Shaping a minibinder against a PilZ domain-containing protein

A binding site made largely of loops poses a chemical problem: its exposed hydrocarbon needs covering, yet any charge or backbone polar group buried along the way needs a partner to replace water. The target here, a PilZ domain-containing protein from Acidobacteriota, presents such a mixture to a 69-residue minibinder. All structures and outcomes below are predictions from a model, and none has been tested by experiment.

Target sequence: MEPSGKERRLKPRFGASLPCRVALAEGERDILFPGERLDCRTRDLSESGVGLVAHTIYLGYTCIVDEGRALLVTLELPAGAVEMEATPAHYLRLDSGVGEASYLIGLRIASMPDEHRALYAAQLDALSKSEQG

Starting binder: PPPGRRRISVEEAESIIERGRAEGLSVEVEPLEPISEQVMLYRVTVDGRVYEVHQPKKTRDLLSAWEVQ

Structure prediction before any mutation:
């Protein structure tokens, strides 16, 4: 018997190229190489995650895609900036025939203040409507 | 007397580095030959005074520190 009552539980991803900044979460900062941030752009957003395109997987000497890394991400939504804690889920080096390498970094959202989550959810809703139109 | 290394606490080294940056002093960090596959050795120069520190590659918290005399 197919469970016909089960709604789609997929977390749709929406294409969006938005300014984004990545830093180490407070407990992760490097005394020798502190305060560095990675300026990049998103590639896609979902309820549970953010896809980033970045030119590096390092902040100084710290690899940001290592298992268990805690990251602070600031995302510039049209309605305002939101901050979140995130962890790396996966990454992929993108092909570059001539230029420098780039990386698609998949982040899982770990936490977000309620006010920011409301802005983020509204942005996802706006993106889903835009894809319909 | 010949130059040497005086052991300092990690807390002292961190305070020196943090204060140097807060005061706008030069803080230079140079990697030296690693201690091991897991632990880096760095020379840190704060306003001309030289220190050496051991730092794990992954956790980044200093393990030990010295003032280079």
């Amino acid at each position: 018997m197919e469970p016909s009552g089960k709604e789609r539980r997929l977390k749709p991803r929406f294409g969006a190229s938005l300014p984004c900044r990545v830093a180490l979460a407070e407990g992760e900062r490097d005394i020798l190489f502190p305060g560095e941030r990675l300026d990049c752009r998103t590639r896609d957003l979902s309820e549970s995650g953010v896809g980033l395109v970045a030119h590096t997987i390092y902040l100084g000497y710290t690899c940001i895609v290592d298992e268990g890394r805690a990251l602070l991400v600031t995302l510039e939504l049209p309605a305002g900036a939101v901050e979140m804690e995130a962890t790396p889920a996966h990454y992929l080096r993108l092909d570059s025939g001539v230029g420098e390498a780039s990386y698609l970094i998949g982040l899982r959202i770990a936490s977000m203040p309620d006010e920011h989550r409301a802005l983020y959810a509204a942005q996802l809703d706006a993106l889903s409507k835009s894809e319909q139109g | 007397p010949p130059p040497g290394r005086r052991r300092i606490s990690v807390e002292e080294a961190e305070s020196i580095i943090e204060r140097g940056r807060a005061e706008g002093l030069s803080v230079e960090v140079e990697p030296l030959e690693p201690i091991s596959e897991q632990v880096m050795l760095y020379r840190v120069t704060v306003d001309g005074r030289v220190y050496e520190v051991h730092q794990p590659k992954k956790t980044r918290d200093l393990l030990s520190a010295w003032e280079v005399q």

Each variant is built from, and compared with, the best design so far, called the reference. Swapped residues always belong to the binder.

1. Under glycine in place of Arg21 and arginine in place of Leu62, predicted affinity moves sharply downward. In the reference, helix residue Arg21 hydrogen-bonds to the backbone of target Ile31 and Leu32 and touches target Pro34, while loop residue Leu62 covers the same isoleucine and leucine. The variant cannot be placed reliably. Either the lost hydrogen bonds or a charge set against hydrocarbon could be responsible.

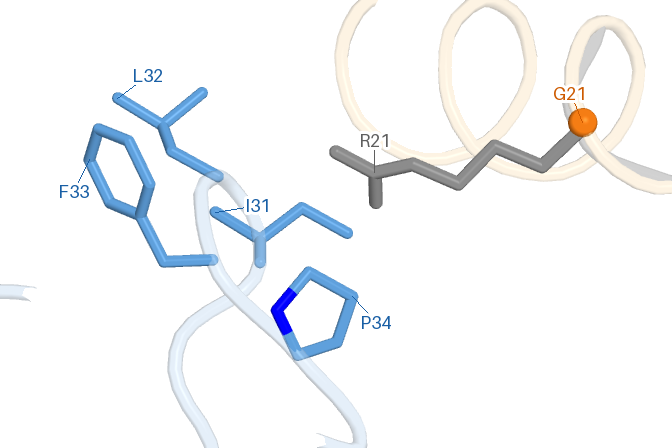
Glycine in place of Arg21, laid onto the earlier pose near target Ile31, Leu32, Phe33 and Pro34, with the old side chain gray, the new one orange and the target's residues blue. Each close-up shows one of several predicted models, with close polar atoms joined by dashes; the text follows the consensus of the predictions, so the two can differ.

2. Consider proline in place of Gln55, which worsens predicted binding. This glutamine, in the fourth strand, hydrogen-bonds to target Asp30 and rests against target Leu32. Proline cannot donate that bond, and in this background the model finds no dependable arrangement that compensates.

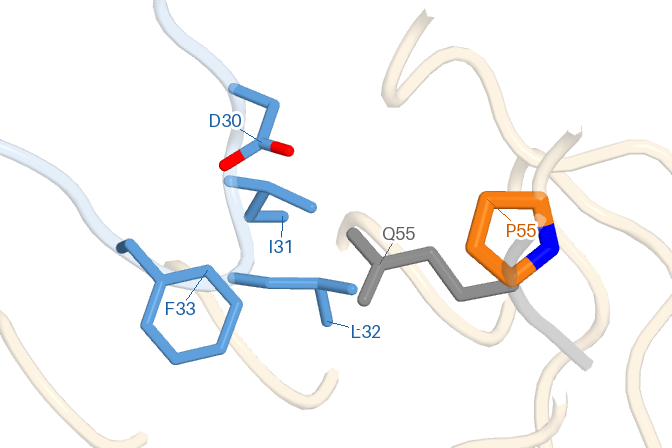
Proline in place of Gln55, near target Asp30, Ile31, Leu32 and Phe33.

3. Tyrosine in place of Gln55 is predicted to disfavor complex formation. Tyrosine can donate a hydrogen bond, but its rigid ring may fit poorly where glutamine meets target Asp30 and Leu32. The variant's position is uncertain, so this remains an inference.

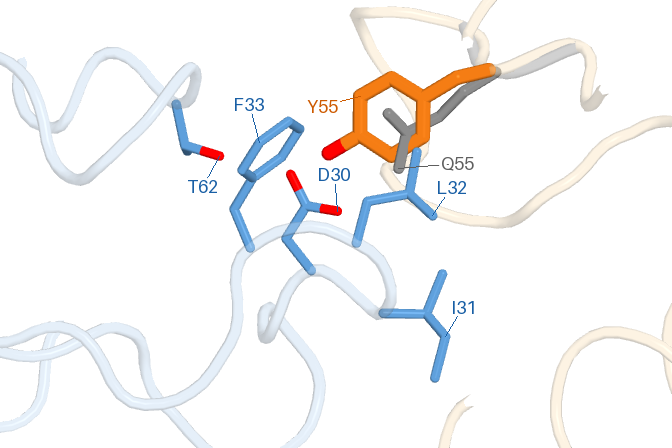
Tyrosine in place of Gln55, laid onto the earlier pose near target Asp30, Leu32 and Thr62.

4. Versus the reference, the variant with isoleucine in place of Leu62 is predicted to be the weaker binder. Its contacts cannot be assigned with confidence. The two side chains are isomers, but isoleucine branches nearer the backbone, suggesting that shape matters in covering target Ile31 and Leu32.

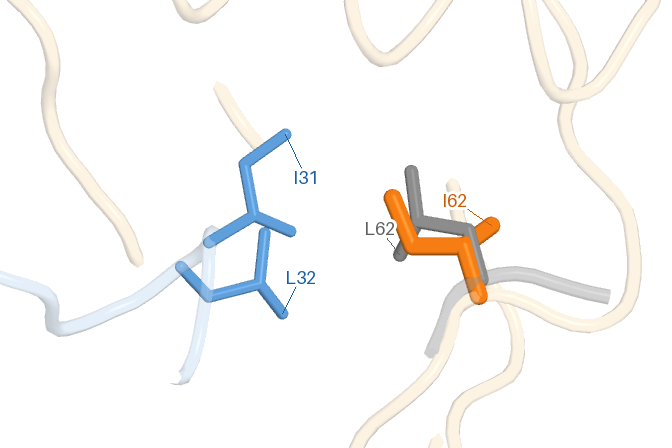
Isoleucine in place of Leu62, beside target Ile31 and Leu32.

5. The variant with leucine in place of Glu14 should, by prediction, bind less tightly than the reference. Glu14 lies on the helix against target Ile31, so leucine might seem a natural partner, yet no clear binding mode emerges. The contacts do not explain the loss.

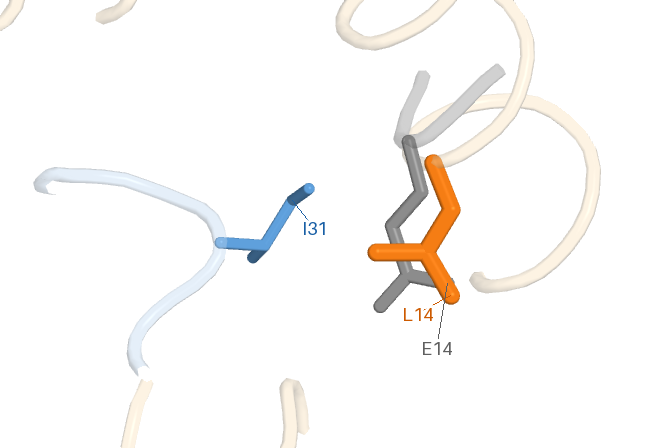
Leucine in place of Glu14, beside target Ile31.

6. Under valine in place of Arg60, computed affinity moves downward. This loop arginine forms a salt bridge with target Asp30 and lies against target Tyr61. Valine has neither the charge nor the reach, which probably explains why the complex becomes ill-defined.

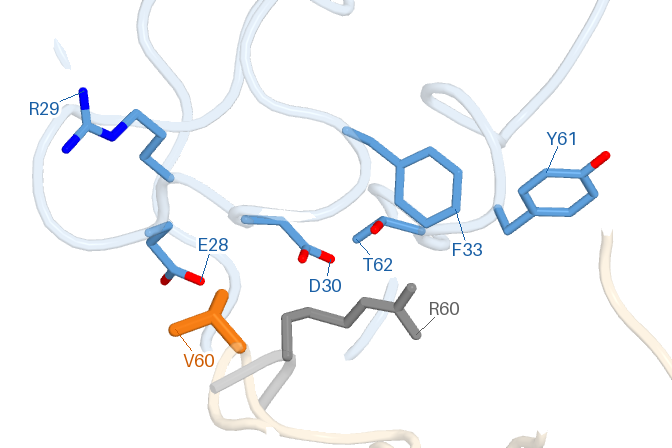
Valine in place of Arg60, near target Asp30, Phe33, Tyr61 and Thr62.

7. Consider aspartate in place of Pro34 together with asparagine in place of Pro56, which improves predicted binding. Neither position, in the second strand and a loop respectively, touches the target consistently before or after. Removing prolines may let the backbone adjust, but the contacts give no explanation, and neither swap can be credited alone. Both enter the reference.

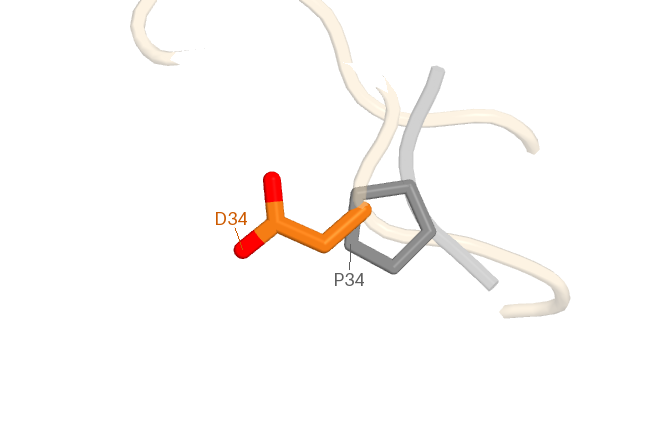
Aspartate in place of binder Pro34, with the old binder laid onto the new pose and no target residue close enough to draw.

8. Proline in place of Gln55, now in the new reference, is predicted to favor complex formation. The hydrogen bond to target Asp30 disappears, but proline keeps the contact with target Leu32 and adds target Tyr61. Binder Met40, Tyr42 and Lys57 also gain contact with that tyrosine, and this wider packing plausibly outweighs the lost bond. The same swap lost ground in variant 2, so its value appears to depend on the changes at 34 and 56, perhaps the removal of the adjacent proline. Pro55 is carried forward.

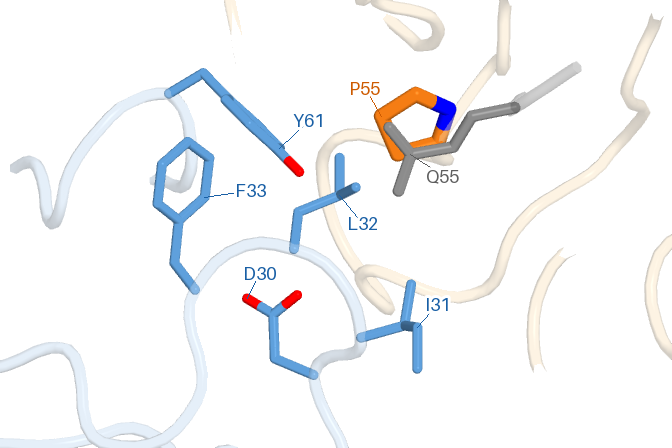
Proline in place of Gln55, near target Asp30, Leu32, Phe33 and Tyr61.

9. Versus the reference, the variant with glutamate in place of Gln38 is predicted to be much the weaker binder. This loop glutamine has no lasting contact with the target, and the variant has no trustworthy placement. Repulsion from the acidic site is conceivable, but the contacts offer no cause.

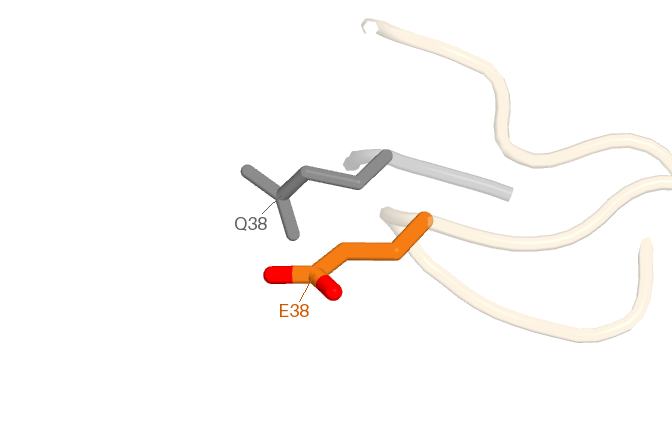
Glutamate in place of Gln38, with no target residue close enough to draw.

10. The variant with lysine in place of Arg21 and phenylalanine in place of Tyr42 is expected to bind far less tightly than the reference. The binder sits differently on the target. Lys21 meets target Phe33 and forms a salt bridge with target Glu36, giving up arginine's bonds to the target backbone. In the third strand, residue 42 leaves target Leu32 and Phe33 for target Tyr58, while keeping target Tyr61. The new salt bridge apparently does not repay these losses, though this variant cannot apportion them between the swaps.

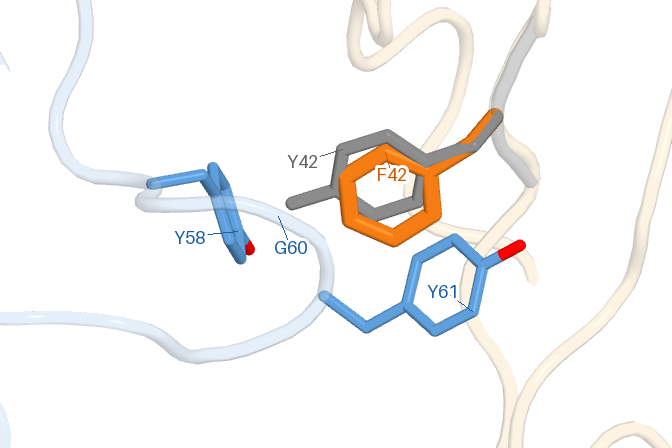
Phenylalanine in place of Tyr42, with the old binder laid onto the new pose near target Tyr58, Gly60 and Tyr61.

11. Under arginine in place of Lys57, predicted affinity drops steeply. The loop lysine lies against target Tyr61, and its backbone hydrogen-bonds to target Thr62. Arginine keeps the charge, but its broader tip may disturb this fit; the model leaves the resulting geometry unresolved.

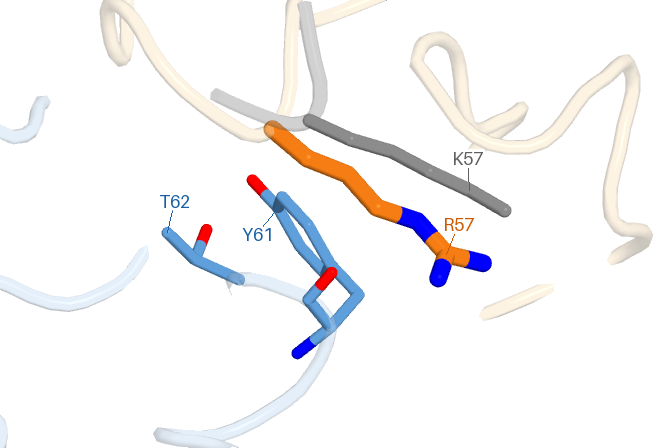
Arginine in place of Lys57, laid onto the earlier pose near target Tyr61 and Thr62.

12. Consider tyrosine in place of both Arg21 and Arg60, which greatly worsens predicted binding. By now Arg60 forms salt bridges with target Asp30 and Glu36, hydrogen-bonds to target Thr62 and the backbone of target Leu59, and touches target Leu24 and Tyr61. Neutral rings seem unable to reproduce this network or Arg21's bonds to the target backbone. No settled complex is found, and either swap could be the cause.

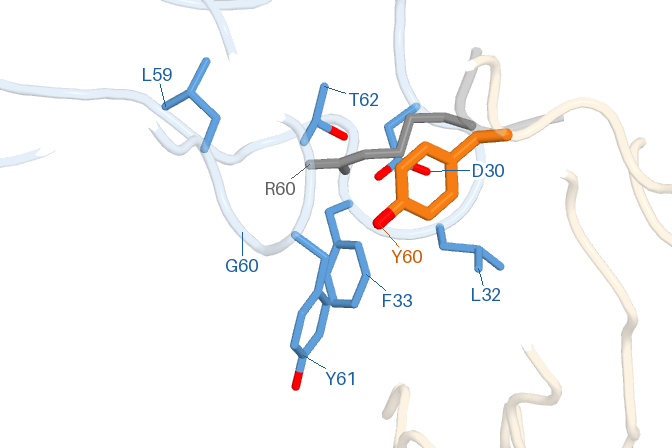
Tyrosine in place of Arg60, near target Asp30, Leu59, Tyr61 and Thr62.

13. Leucine in place of Val29, with alanine in place of Arg60, strongly disfavors complex formation in the model. Val29, in the second strand, sits against target Leu32 and Phe33, where leucine may be too large. Alanine removes all of the arginine's polar side-chain chemistry, which could suffice to leave the binder without a defined seat, but the effects are not separated.

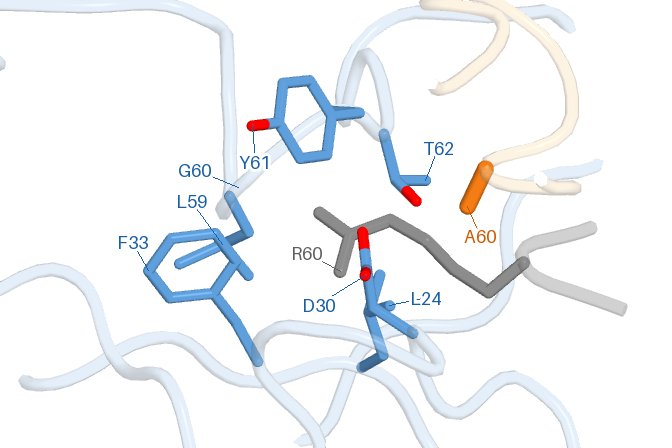
Alanine in place of Arg60, near target Leu24, Asp30, Leu59, Tyr61 and Thr62.

14. Versus the reference, the variant with glutamate in place of His54 is predicted to be by far the weaker binder. This fourth-strand histidine has no persistent target contact, and the variant's docking is uncertain. An effect on the strand or on overall charge is possible, but the contacts do not show one.

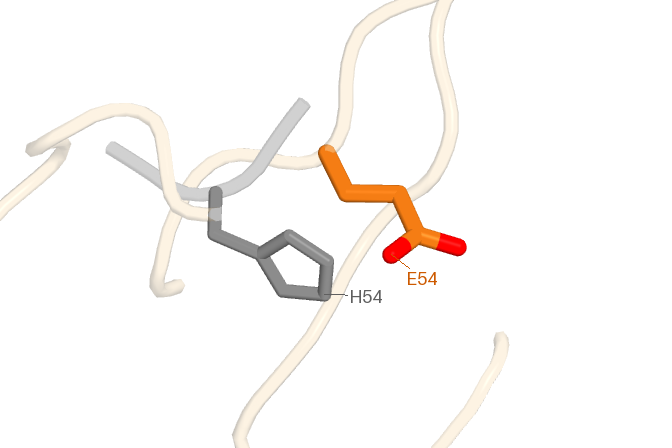
Glutamate in place of His54, with no target residue close enough to draw.

15. The variant with phenylalanine in place of Tyr42 alone is expected to bind much more tightly than the reference. The ring still touches target Leu32, Phe33 and Tyr61, and only the hydroxyl is gone. Burying that polar group among hydrophobic side chains presumably carried a cost. The result also points to Lys21, alone or in combination, as the trouble in variant 10. Phe42 joins the reference.

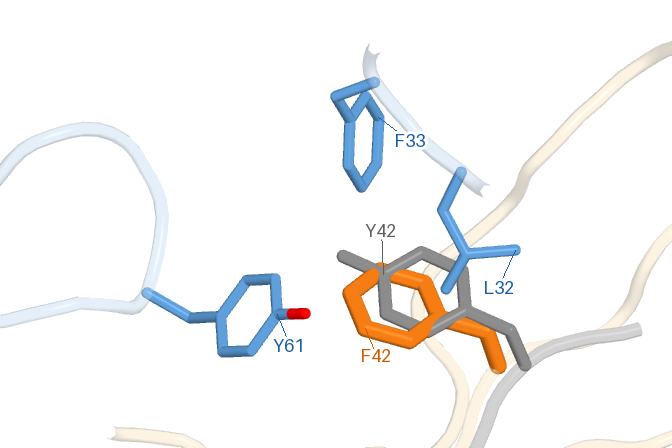
Phenylalanine in place of Tyr42, beside target Leu32, Phe33 and Tyr61.

16. Under leucine in place of Arg60, computed affinity falls a long way, and the binder can no longer be located with assurance. Leucine offers more hydrocarbon than valine or alanine, but still nothing for target Asp30, Glu36 or Thr62 to bond with. The position appears to need arginine's charge and hydrogen-bond donors.

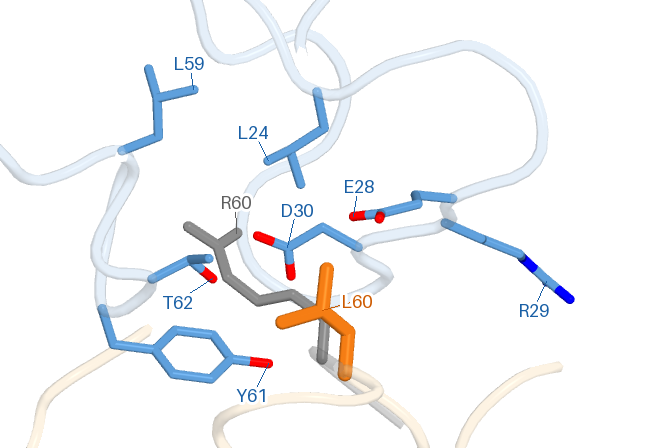
Leucine in place of Arg60, near target Leu24, Asp30, Leu59, Tyr61 and Thr62.

17. Consider glutamine in place of Glu14 with tyrosine in place of Val29, which makes predicted binding much worse. Glutamine keeps roughly the same shape beside target Ile31 but drops the charge, while tyrosine may crowd target Leu32 and Phe33. With both swaps present and the complex poorly determined, neither can be singled out.

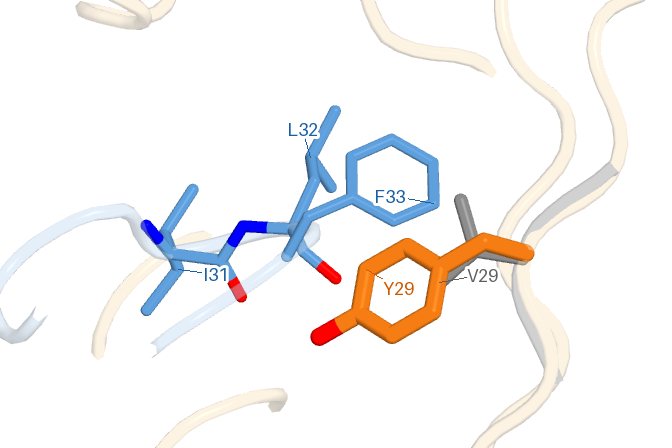
Tyrosine in place of Val29, laid onto the earlier pose near target Ile31, Leu32 and Phe33.

18. Tyrosine in place of Phe42, with lysine in place of Pro55, is predicted to disfavor complex formation heavily. Both reference residues touch target Leu32 and Tyr61, and the variant yields no credible arrangement. The restored hydroxyl reverses the swap of variant 15, and lysine may add to the penalty by bringing charge into the same hydrophobic cluster.

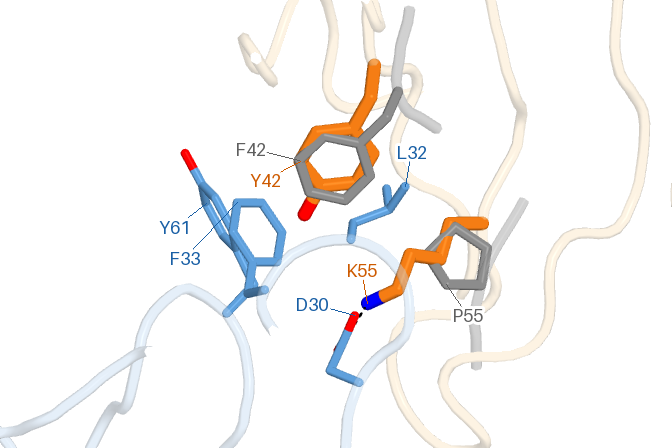
Tyrosine in place of Phe42 and lysine in place of Pro55, near target Asp30, Leu32, Phe33 and Tyr61.

The best design is variant 15, which carries Asp34, Phe42, Pro55 and Asn56. Its interface is modelled with confidence, and it is predicted to bind far better than the starting design.

Final binder: PPPGRRRISVEEAESIIERGRAEGLSVEVEPLEDISEQVMLFRVTVDGRVYEVHPNKKTRDLLSAWEVQ

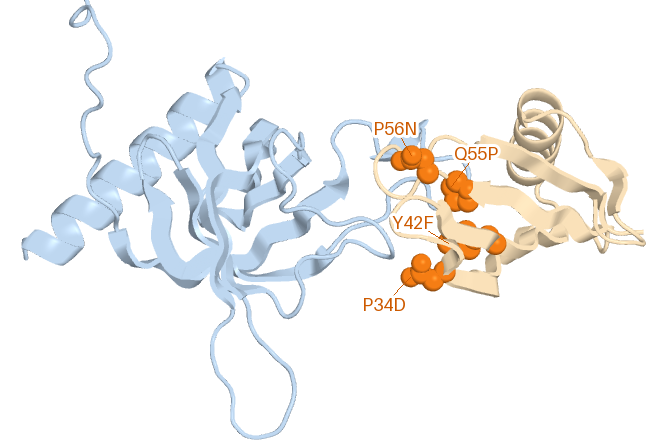
The whole final complex, with the target pale blue, the binder pale orange and the side chains that differ from the start as orange spheres.

For this target, the predictions favor close-fitting hydrophobic cover flanked by arginines. Binder Val29, Phe42, Val53 and Pro55 cover target Leu32, while Met40, Phe42, Pro55 and Lys57 gather around target Tyr61. Binder Glu14, Ile17, Glu18 and Leu62 lie against target Ile31. Arg21 bonds to the target backbone, Arg60 pairs with target Asp30 and Glu36, and the backbone of binder Lys58 bonds to target Arg69. Position 42 does best with an aromatic ring lacking a hydroxyl, and proline suits position 55 once Asp34 and Asn56 are present.

The predictions argue against uncharged residues at 60, leucine at 14, glutamate at 38 or 54, and even the conservative swaps to arginine at 57 and isoleucine at 62. Replacing Arg21 or enlarging Val29 also looks unfavorable, although those changes are seen only alongside other swaps.